The target is a NUDIX domain-containing protein from the Terrabacteria group, with this sequence: MDVTYSTSEGRFNYRVGAVAVDEGQLLVMRDWHCPYLYLPGGKVELHETAEDAVLRELREEMRAEARIVRPLWLSQAFFTEDASGERFHELCLYFLVSLPDSLSASHGETFSCEESGRRNAFFWLPFEQLEREYLYPSFIKSAIFDLPEHLELVSEVE

The starting binder is a nanobody (VHH), numbered sequentially along its chain: QVKLQQSGGGLVQPGGSLRLSCAASESIADINFVGWYRQAPGNQRELVATINRYSDSDYADSVKGRFTISRDNAKNTVYLQMNNLEPGDTAVYYCNLLRVRSARSFYEYWGQGTQVTVSS

Modelled complex:
Amino acid sequence: MDVTYSTSEGRFNYRVGAVAVDEGQLLVMRDWHCPYLYLPGGKVELHETAEDAVLRELREEMRAEARIVRPLWLSQAFFTEDASGERFHELCLYFLVSLPDSLSASHGETFSCEESGRRNAFFWLPFEQLEREYLYPSFIKSAIFDLPEHLELVSEVE
Amino acid sequence: QVKLQQSGGGLVQPGGSLRLSCAASESIADINFVGWYRQAPGNQRELVATINRYSDSDYADSVKGRFTISRDNAKNTVYLQMNNLEPGDTAVYYCNLLRVRSARSFYEYWGQGTQVTVSS
């Protein structure tokens, strides 16, 4: 059961995100119905650690047996979804992860999976191309060049 | 406000081709995402082709290899080239343009729809 909560005043989500880097490239995901790119990840489940959640999401979405290197950020994000008018309050823990060599950037593969009736594509995006994309979280575009050694708090207010 | 005018549909025999056009009333250079959707009677509207502002495109499995999406920013027009048409491609086709407004929101624009009919 996902740690998500809906009220008349908005929705709370608890999420995780994975930062995977290889040869100056960032692993990203695209839902083909919209213009945004995202980091791989998803919602944390009840009684699940964030570490277990990010590893589970990578296994489910990419069939990847990843390893946690370290936590990077706790992000708190506040935004409104246009289509529904719903106000969102999200907490997201981001982890630096390493992927198996079979998924390295040198293989150049794009792959997809279906999740909840939606198709997502995963691919490696060179750091020099991040600025041209609508990549969420947007702070990754600058932060990727100086990843923290210890967990940092980030606030994203819209 | 962007207004979209569609053209290029009609009746065609199986194996035939059609080119759909979607002309915008304003510049589309800053449009982040273009989609062509189709809706057959009694079905939900489905996305069949997408192209971003950098001309990266993607397709539904049912049309891959037969359909080609393109955009011409100089003419403020987006296109869907449909080759080797099948009766199952019969639908009303809609162009859809998205302009990013903020990190998680966009303005959405729809064309009026164009009927495509594939019959023997």

All structures and binding outcomes here are computed predictions, and none has been tested by experiment.

The first mutant is Arg53Met/Tyr54Trp/Arg104Val, which changes two residues in the binder's second complementarity-determining region (CDR2) and one in CDR3. Its predicted affinity for the target is lower than that of the parent, meaning the best design so far, here the starting nanobody. The substitutions remove two positive charges and enlarge an aromatic side chain, making the loops more hydrophobic. Neither molecule can be placed reliably on the target, so no contact explains the drop, and the parent is retained.

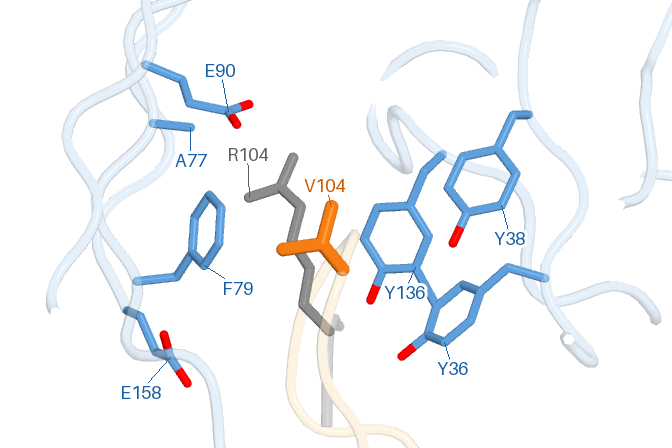
The Arg104Val substitution is shown with target Tyr36, Phe79, Glu90 and Tyr136, with the old side chain in gray, the new one in orange and target residues in blue. Dashes in these pictures mark polar contacts in a single prediction; only those that persist from model to model count as bonds in the text.

The predicted effect of Ser105Asp on binding, judged against the parent, is a reduction. This CDR3 substitution replaces a small, neutral hydroxyl with a carboxylate, which is costly to withdraw from water unless it finds a suitable partner. The position may disfavor the charge or the added size, but with the binding mode unresolved, that is only an inference. Ser105 stays.

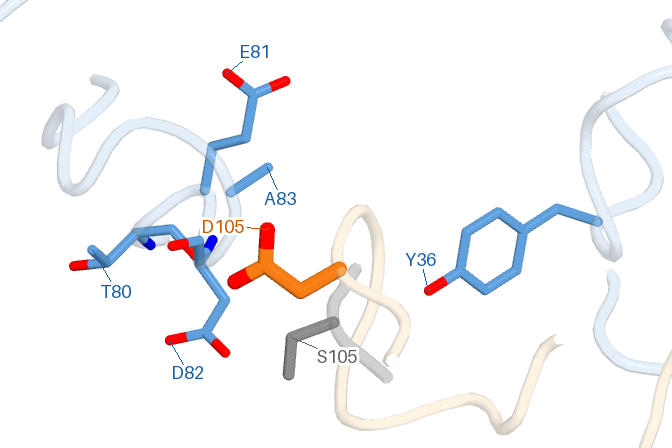
The Ser105Asp substitution is shown with target Tyr36, Thr80, Glu81 and Asp82.

Asp56Phe, in CDR2, is expected to leave the binder about as potent as the parent at binding the target. Chemically the change is drastic, from a short acid to a large nonpolar ring. However, neither version settles into a dependable pose, so the tie says little about what position 56 would prefer in a formed interface. The substitution is not carried forward.

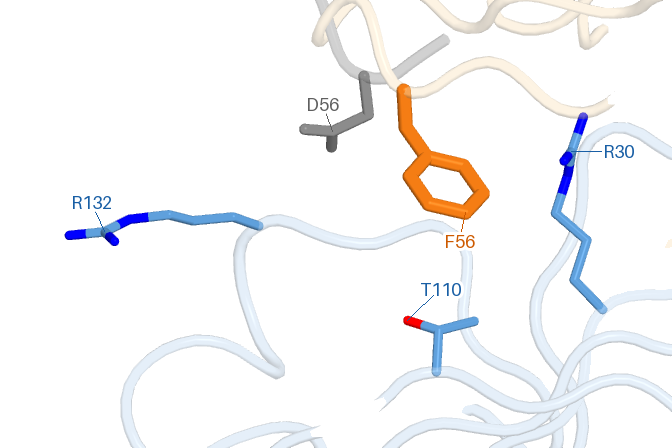
The Asp56Phe substitution is shown with target Arg30, Thr110 and Arg132.

The Thr50Asp/Tyr59Phe mutant, altered twice in CDR2, has a lower computed affinity than the parent. One substitution puts a charge where a small neutral residue sits, and the other strips the hydroxyl from an aromatic ring. There is still no trustworthy complex to inspect, and either change could be responsible. Both are discarded.

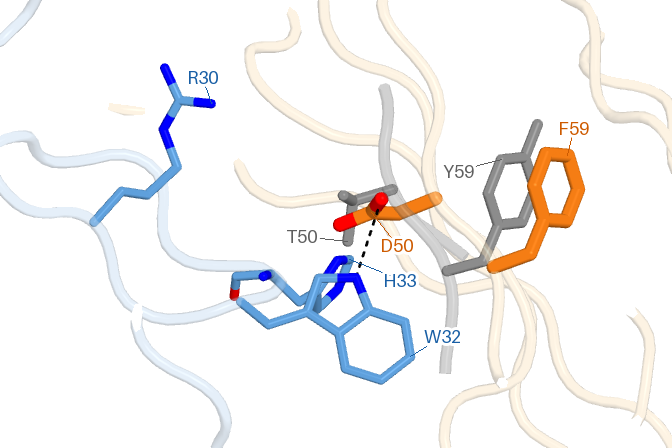
The Thr50Asp/Tyr59Phe substitutions are shown with target Arg30, Trp32 and His33.

For Phe33Gly/Tyr59Phe, the modelled effect on binding is a reduction relative to the parent. Glycine removes the entire side chain at position 33 in CDR1 and gives the backbone more freedom. Because Tyr59Phe also appears in the previous mutant, it is tempting to blame it, but each time it comes with a substantial second change. The pose remains uncertain, and the starting design remains the parent.

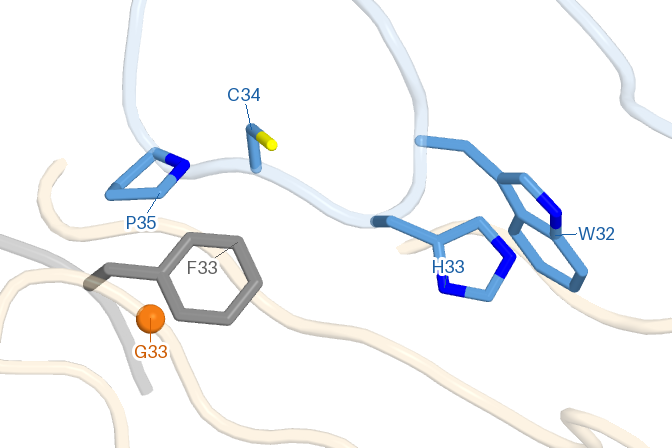
The Phe33Gly substitution is shown with target Trp32, His33, Cys34 and Pro35.

Phe33Leu is predicted to render the binder more potent than the parent at binding the target. The nanobody now adopts a well-defined pose, in which its Leu33 rests against His33, Cys34 and Pro35 in a target loop. Leucine keeps the hydrophobic character of phenylalanine but is smaller and branched, and it plausibly fits this loop better than a rigid ring does. A preference for a medium-sized nonpolar group would also agree with the glycine mutant, which offers no side chain at all. Phe33Leu is carried forward in the new parent.

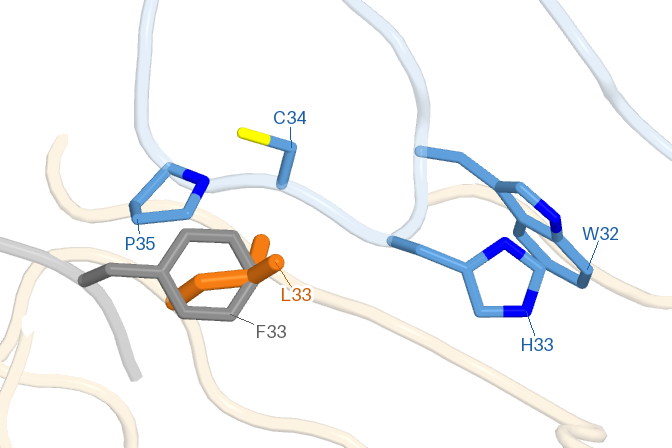
The Phe33Leu substitution is shown with the target segment from Trp32 to Pro35.

The predicted affinity of the CDR2 mutant Arg53Ser/Tyr54Asp is about the same as the parent's. In the parent, binder Arg53 hydrogen-bonds to the backbone of target Arg132, while binder Tyr54 lies against target Glu133 and hydrogen-bonds to it. Neither of the shorter replacements keeps a lasting hold on the target. Meanwhile, in CDR3, Arg101 gains contact with target Asp82, and Arg104 forms a salt bridge with target Glu90. These gains may offset the losses, so a tie need not mean an unchanged interface. The parent is kept.

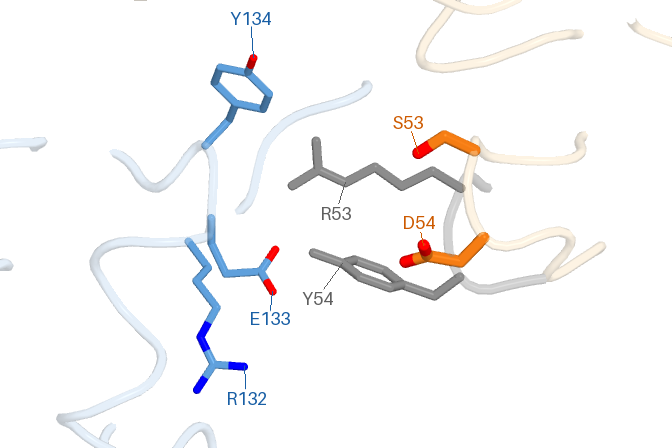
The Arg53Ser/Tyr54Asp substitutions are shown with target Arg132, Glu133 and Tyr134.

The computed effect of Phe106Gly on binding, judged against the parent, is a large reduction. In the parent, this CDR3 phenylalanine lies against target Pro35 and Tyr36, and its backbone hydrogen-bonds to target Asp82. With glycine, the binder no longer has a reliable placement. Aromatic rings pair well with the rings of proline and tyrosine, so the likely cause is the loss of that packing, perhaps compounded by a floppier loop. Phe106 stays.

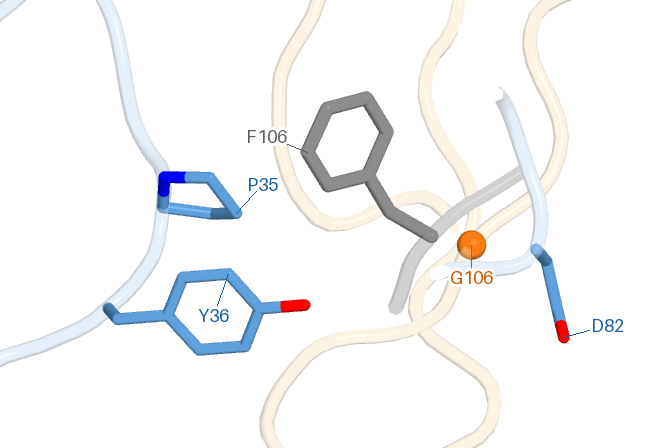
The Phe106Gly substitution is shown with target Pro35, Tyr36 and Asp82.

Arg53Ile is modelled as leaving the binder roughly as potent as the parent. The hydrogen bond from this CDR2 arginine to the backbone of target Arg132 disappears, and isoleucine makes no persistent contact in its place. Since the substitution comes alone, it suggests that the bond contributes little, as is common when both partners can bond to water instead. The parent keeps Arg53.

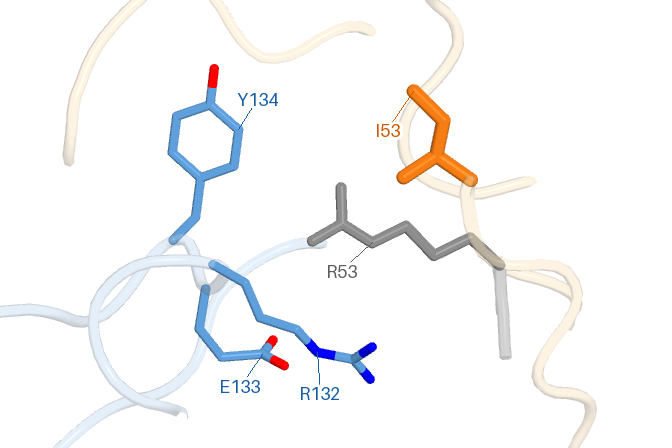
The Arg53Ile substitution is shown with target Arg132, Glu133 and Tyr134.

The Tyr54Arg/Ala103Phe mutant's predicted affinity is higher than that of the parent. In CDR2, Arg54 replaces the tyrosine's hydrogen bond to target Glu133 with a salt bridge, stays in close contact with that residue and also reaches target Phe123. In CDR3, Ala103 only grazes target Tyr136 and Glu158, whereas Phe103 settles against Phe79, Tyr136 and Glu156. Both changes make chemical sense, one matching a negative charge and the other covering an aromatic surface, but their contributions cannot be separated.

The surrounding interface adjusts too. Binder Asn32 now meets target Pro35 and Tyr134, and binder Asp56 presses against target Arg30. In exchange, binder Asp58 loses its salt bridge to target Arg119, and binder Ser105 loses its packing against target Asp82. The double mutant becomes the parent.

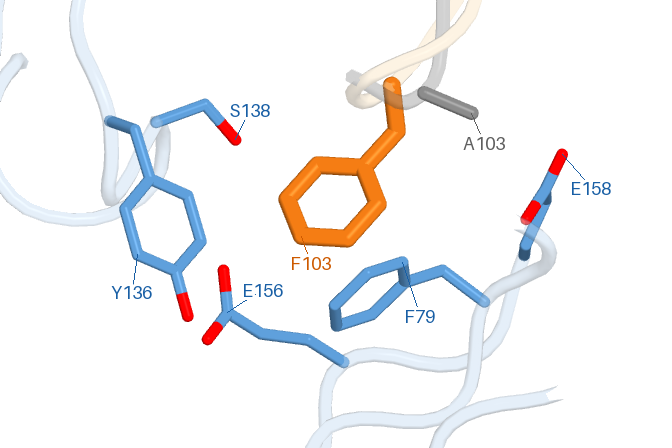
The Ala103Phe substitution is shown with target Phe79, Tyr136, Glu156 and Glu158.

Judged against this parent, the expected effect of Asp56Tyr is a reduction in binding. Asp56 in CDR2 sits against target Arg30 and forms a salt bridge with it. Tyrosine still contacts Arg30 and extends to target Thr110, but it cannot supply the negative charge. Elsewhere, binder Arg104 gains packing against target Tyr36, while binder Arg54 loses target Phe123. The charge pair seems to be worth more than the added bulk. The earlier tie for Asp56Phe is compatible with this, because that parent has no settled interface to disturb. Asp56 is retained.

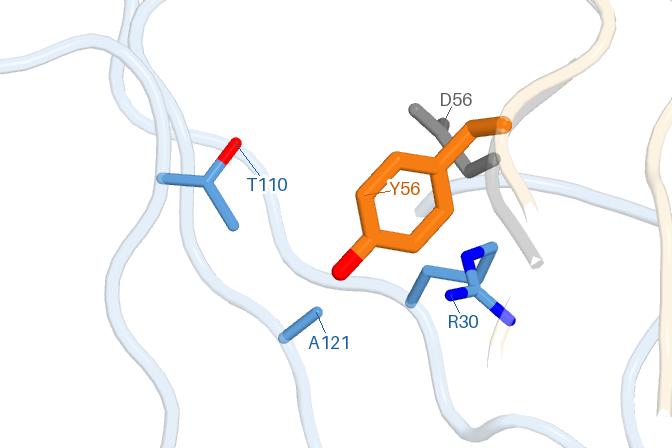
The Asp56Tyr substitution is shown with target Arg30, Thr110 and Ala121.

Thr50Tyr is predicted to make the binder far less potent than the parent. The compact threonine in CDR2 sits against target Trp32, and with tyrosine there the complex loses its defined pose. A reasonable inference is that a large ring has no room beside the tryptophan. Together with the less clear-cut Thr50Asp/Tyr59Phe result, this points toward a small, uncharged residue, and Thr50 stays.

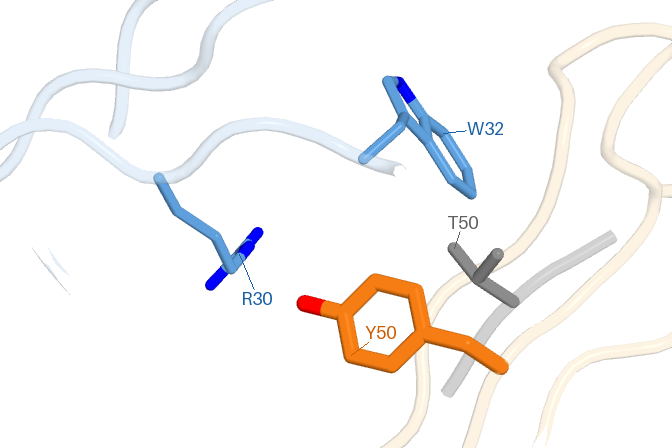
The Thr50Tyr substitution is shown with target Arg30 and Trp32.

For Tyr59Trp/Val100Asp/Arg104Glu, computed affinity is far lower than the parent's. In the parent, Tyr59 in CDR2 uses its backbone to hydrogen-bond to target Arg119, and Val100 in CDR3 nestles among target Pro35, Tyr36 and Tyr134. Binder Arg104 lies along target Phe79 and Tyr136, makes a backbone hydrogen bond to Tyr36 and pairs with Glu90, although it also sits near the positive charge of target Arg15.

The mutant cannot be positioned with confidence. Aspartate would bring a charge into a largely nonpolar patch, and glutamate would turn the attraction to target Glu90 into repulsion. Either could be disruptive, and a cost from the bulkier tryptophan cannot be excluded. None of these substitutions is kept.

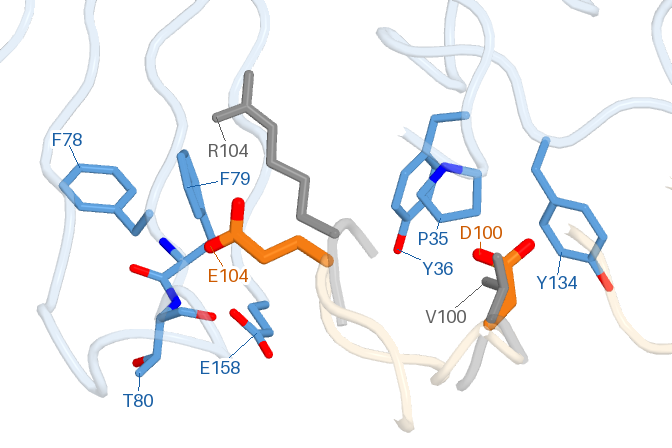
The Val100Asp/Arg104Glu substitutions are laid onto the parent's pose and shown with target Pro35, Tyr36, Phe79, Tyr134 and Glu158.

The modelled effect of Ser105Tyr on binding is a large reduction from the parent. Ser105 in CDR3 hydrogen-bonds to target Asp82 and, through its backbone, to target Tyr36. The tyrosine mutant has no dependable binding mode. Although tyrosine also carries a hydroxyl, it holds it at the far end of a bulky ring, which probably does not fit where the loop runs so close to the target. Ser105Asp also fares worse than its parent, consistent with a need for something small and neutral. Serine is retained.

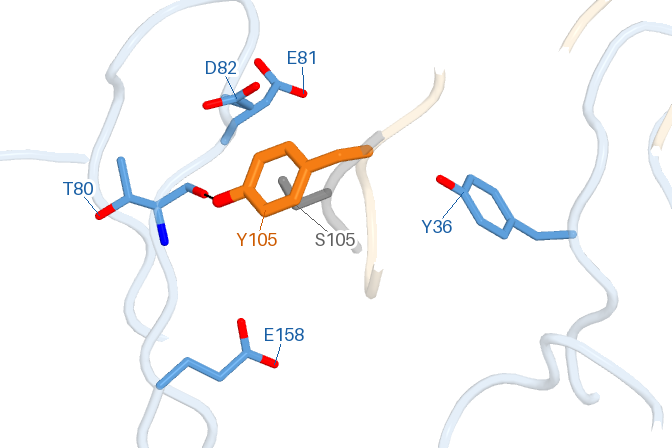
The Ser105Tyr substitution is shown with target Tyr36, Thr80, Asp82 and Glu158.

Val100Ala is expected to render the binder far more potent than the parent at binding the target. Valine contacts target Pro35, Tyr36 and Tyr134, whereas alanine keeps only Tyr134, so the local contacts do not explain the gain. The additions appear further along CDR3: Arg101 forms a salt bridge with target Glu158, Ser102 hydrogen-bonds to the same glutamate, and Phe103 reaches target Val157. Trimming the branched side chain may let the loop settle against the target's C-terminal end. Alanine also stays nonpolar, unlike the aspartate tried here earlier. This mutant becomes the parent.

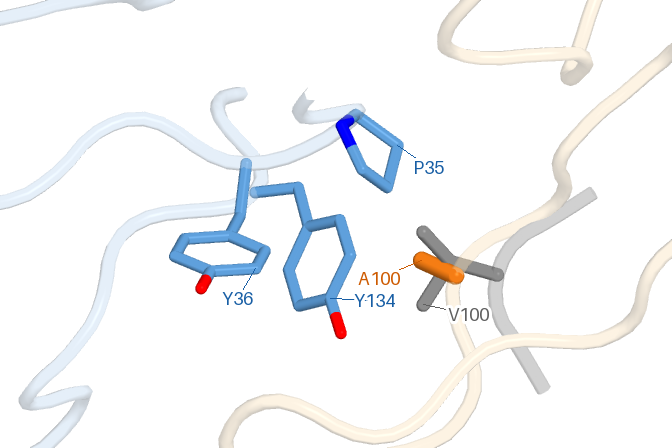
The Val100Ala substitution is shown with target Pro35, Tyr36 and Tyr134.

The Glu108Thr mutant's predicted affinity is about equal to the parent's. Glu108, late in CDR3, has no sustained contact with the target, and threonine only brushes target Asp82. Removing a negative charge near an aspartate might seem helpful, but the position appears too peripheral for that to matter by itself. The parent is unchanged.

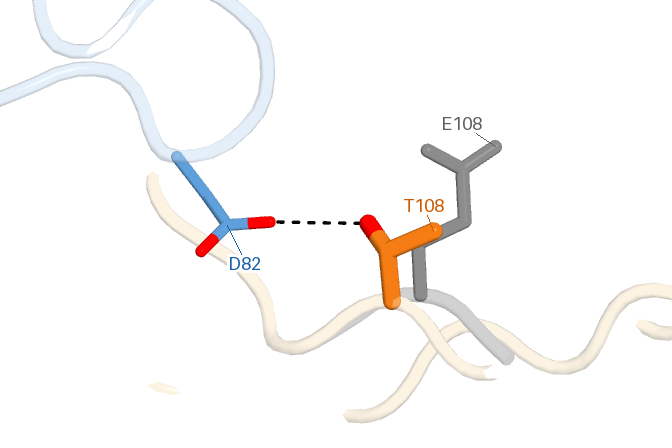
The Glu108Thr substitution is shown with target Asp82.

The computed effect of Leu98Lys/Ser102Gly/Glu108Thr, all in CDR3, is an improvement in binding over the parent. Lys98 preserves leucine's contact with target Pro35, presumably through the hydrocarbon part of its side chain. Gly102 gives up serine's hydrogen bond to target Glu158 and only skims that residue and Tyr134, while Thr108 again makes glancing contact with target Asp82.

The new bonds belong to their neighbors. The backbone of binder Phe103 gains a hydrogen bond to target Glu158, and binder Arg104 gains a hydrogen bond to target Tyr36 and a backbone hydrogen bond to target Tyr134. Arg104 also escapes the like charge of target Arg15 but loses its salt bridge to Glu90, and binder Arg101 loses its bridge to target Glu158. Glycine may permit a better-fitting loop conformation, although that is not isolated here. The neutral result for Glu108Thr alone points toward the other two substitutions or the combination. All three are kept.

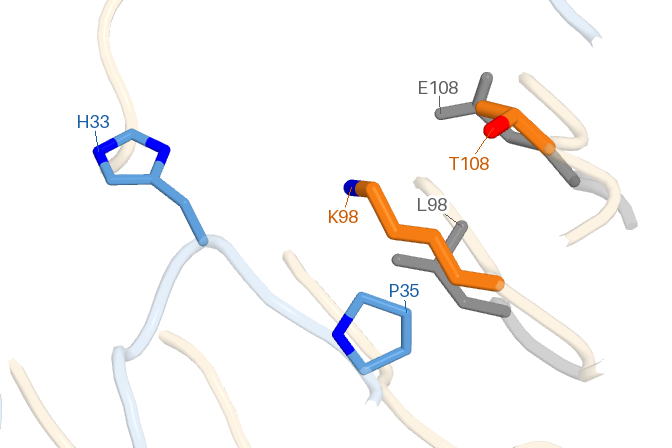
The Leu98Lys/Glu108Thr substitutions are shown with target His33 and Pro35.

This mutant is the best design overall, with a confidently modelled interface and far better predicted binding than the starting nanobody. It carries Phe33Leu/Tyr54Arg/Leu98Lys/Val100Ala/Ser102Gly/Ala103Phe/Glu108Thr and has this sequence: QVKLQQSGGGLVQPGGSLRLSCAASESIADINLVGWYRQAPGNQRELVATINRRSDSDYADSVKGRFTISRDNAKNTVYLQMNNLEPGDTAVYYCNLKRARGFRSFYTYWGQGTQVTVSS

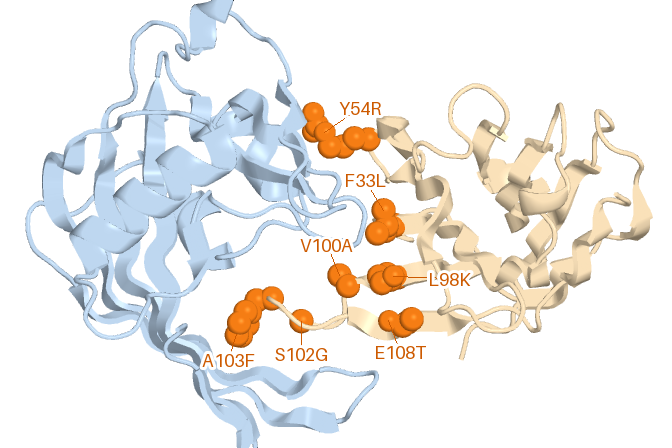
The whole final complex is shown with the target in pale blue, the binder in pale orange and the side chains that differ from the start as orange spheres.

Against this target, the predictions favor a binder that surrounds the target's Trp32 to Tyr36 loop with well-sized side chains. That means a medium aliphatic residue such as leucine at binder position 33, a compact neutral one at 50 and an aromatic ring at 106. Binder Asn32, Lys98 and the framework residue Leu47 complete the contact with this loop.

Along CDR2, they favor complementary charges: binder Asp56 and Asp58 facing target Arg30, and Arg54 facing target Glu133, with framework Asp61 pairing with target Arg119 nearby. Of these, only position 56 is tested on its own, and neighboring position 53 appears tolerant of change.

In CDR3, they favor large side chains set among small ones. Binder Phe103 and Arg104 cover target Phe79 and Tyr136, while Ala100, Ser105 and possibly Gly102 seem to let the backbone approach and hydrogen-bond to target Tyr134 and Glu158. Binder Arg101 adds a salt bridge to target Asp82. The changes to avoid are a bulky ring at binder position 50 or 105, an acid at 105, removal of the ring at 106 and loss of the acid at 56 once the interface has formed. On the weaker evidence of combined substitutions, the predictions also disfavor glycine at 33 and acids at 50, 100 and 104.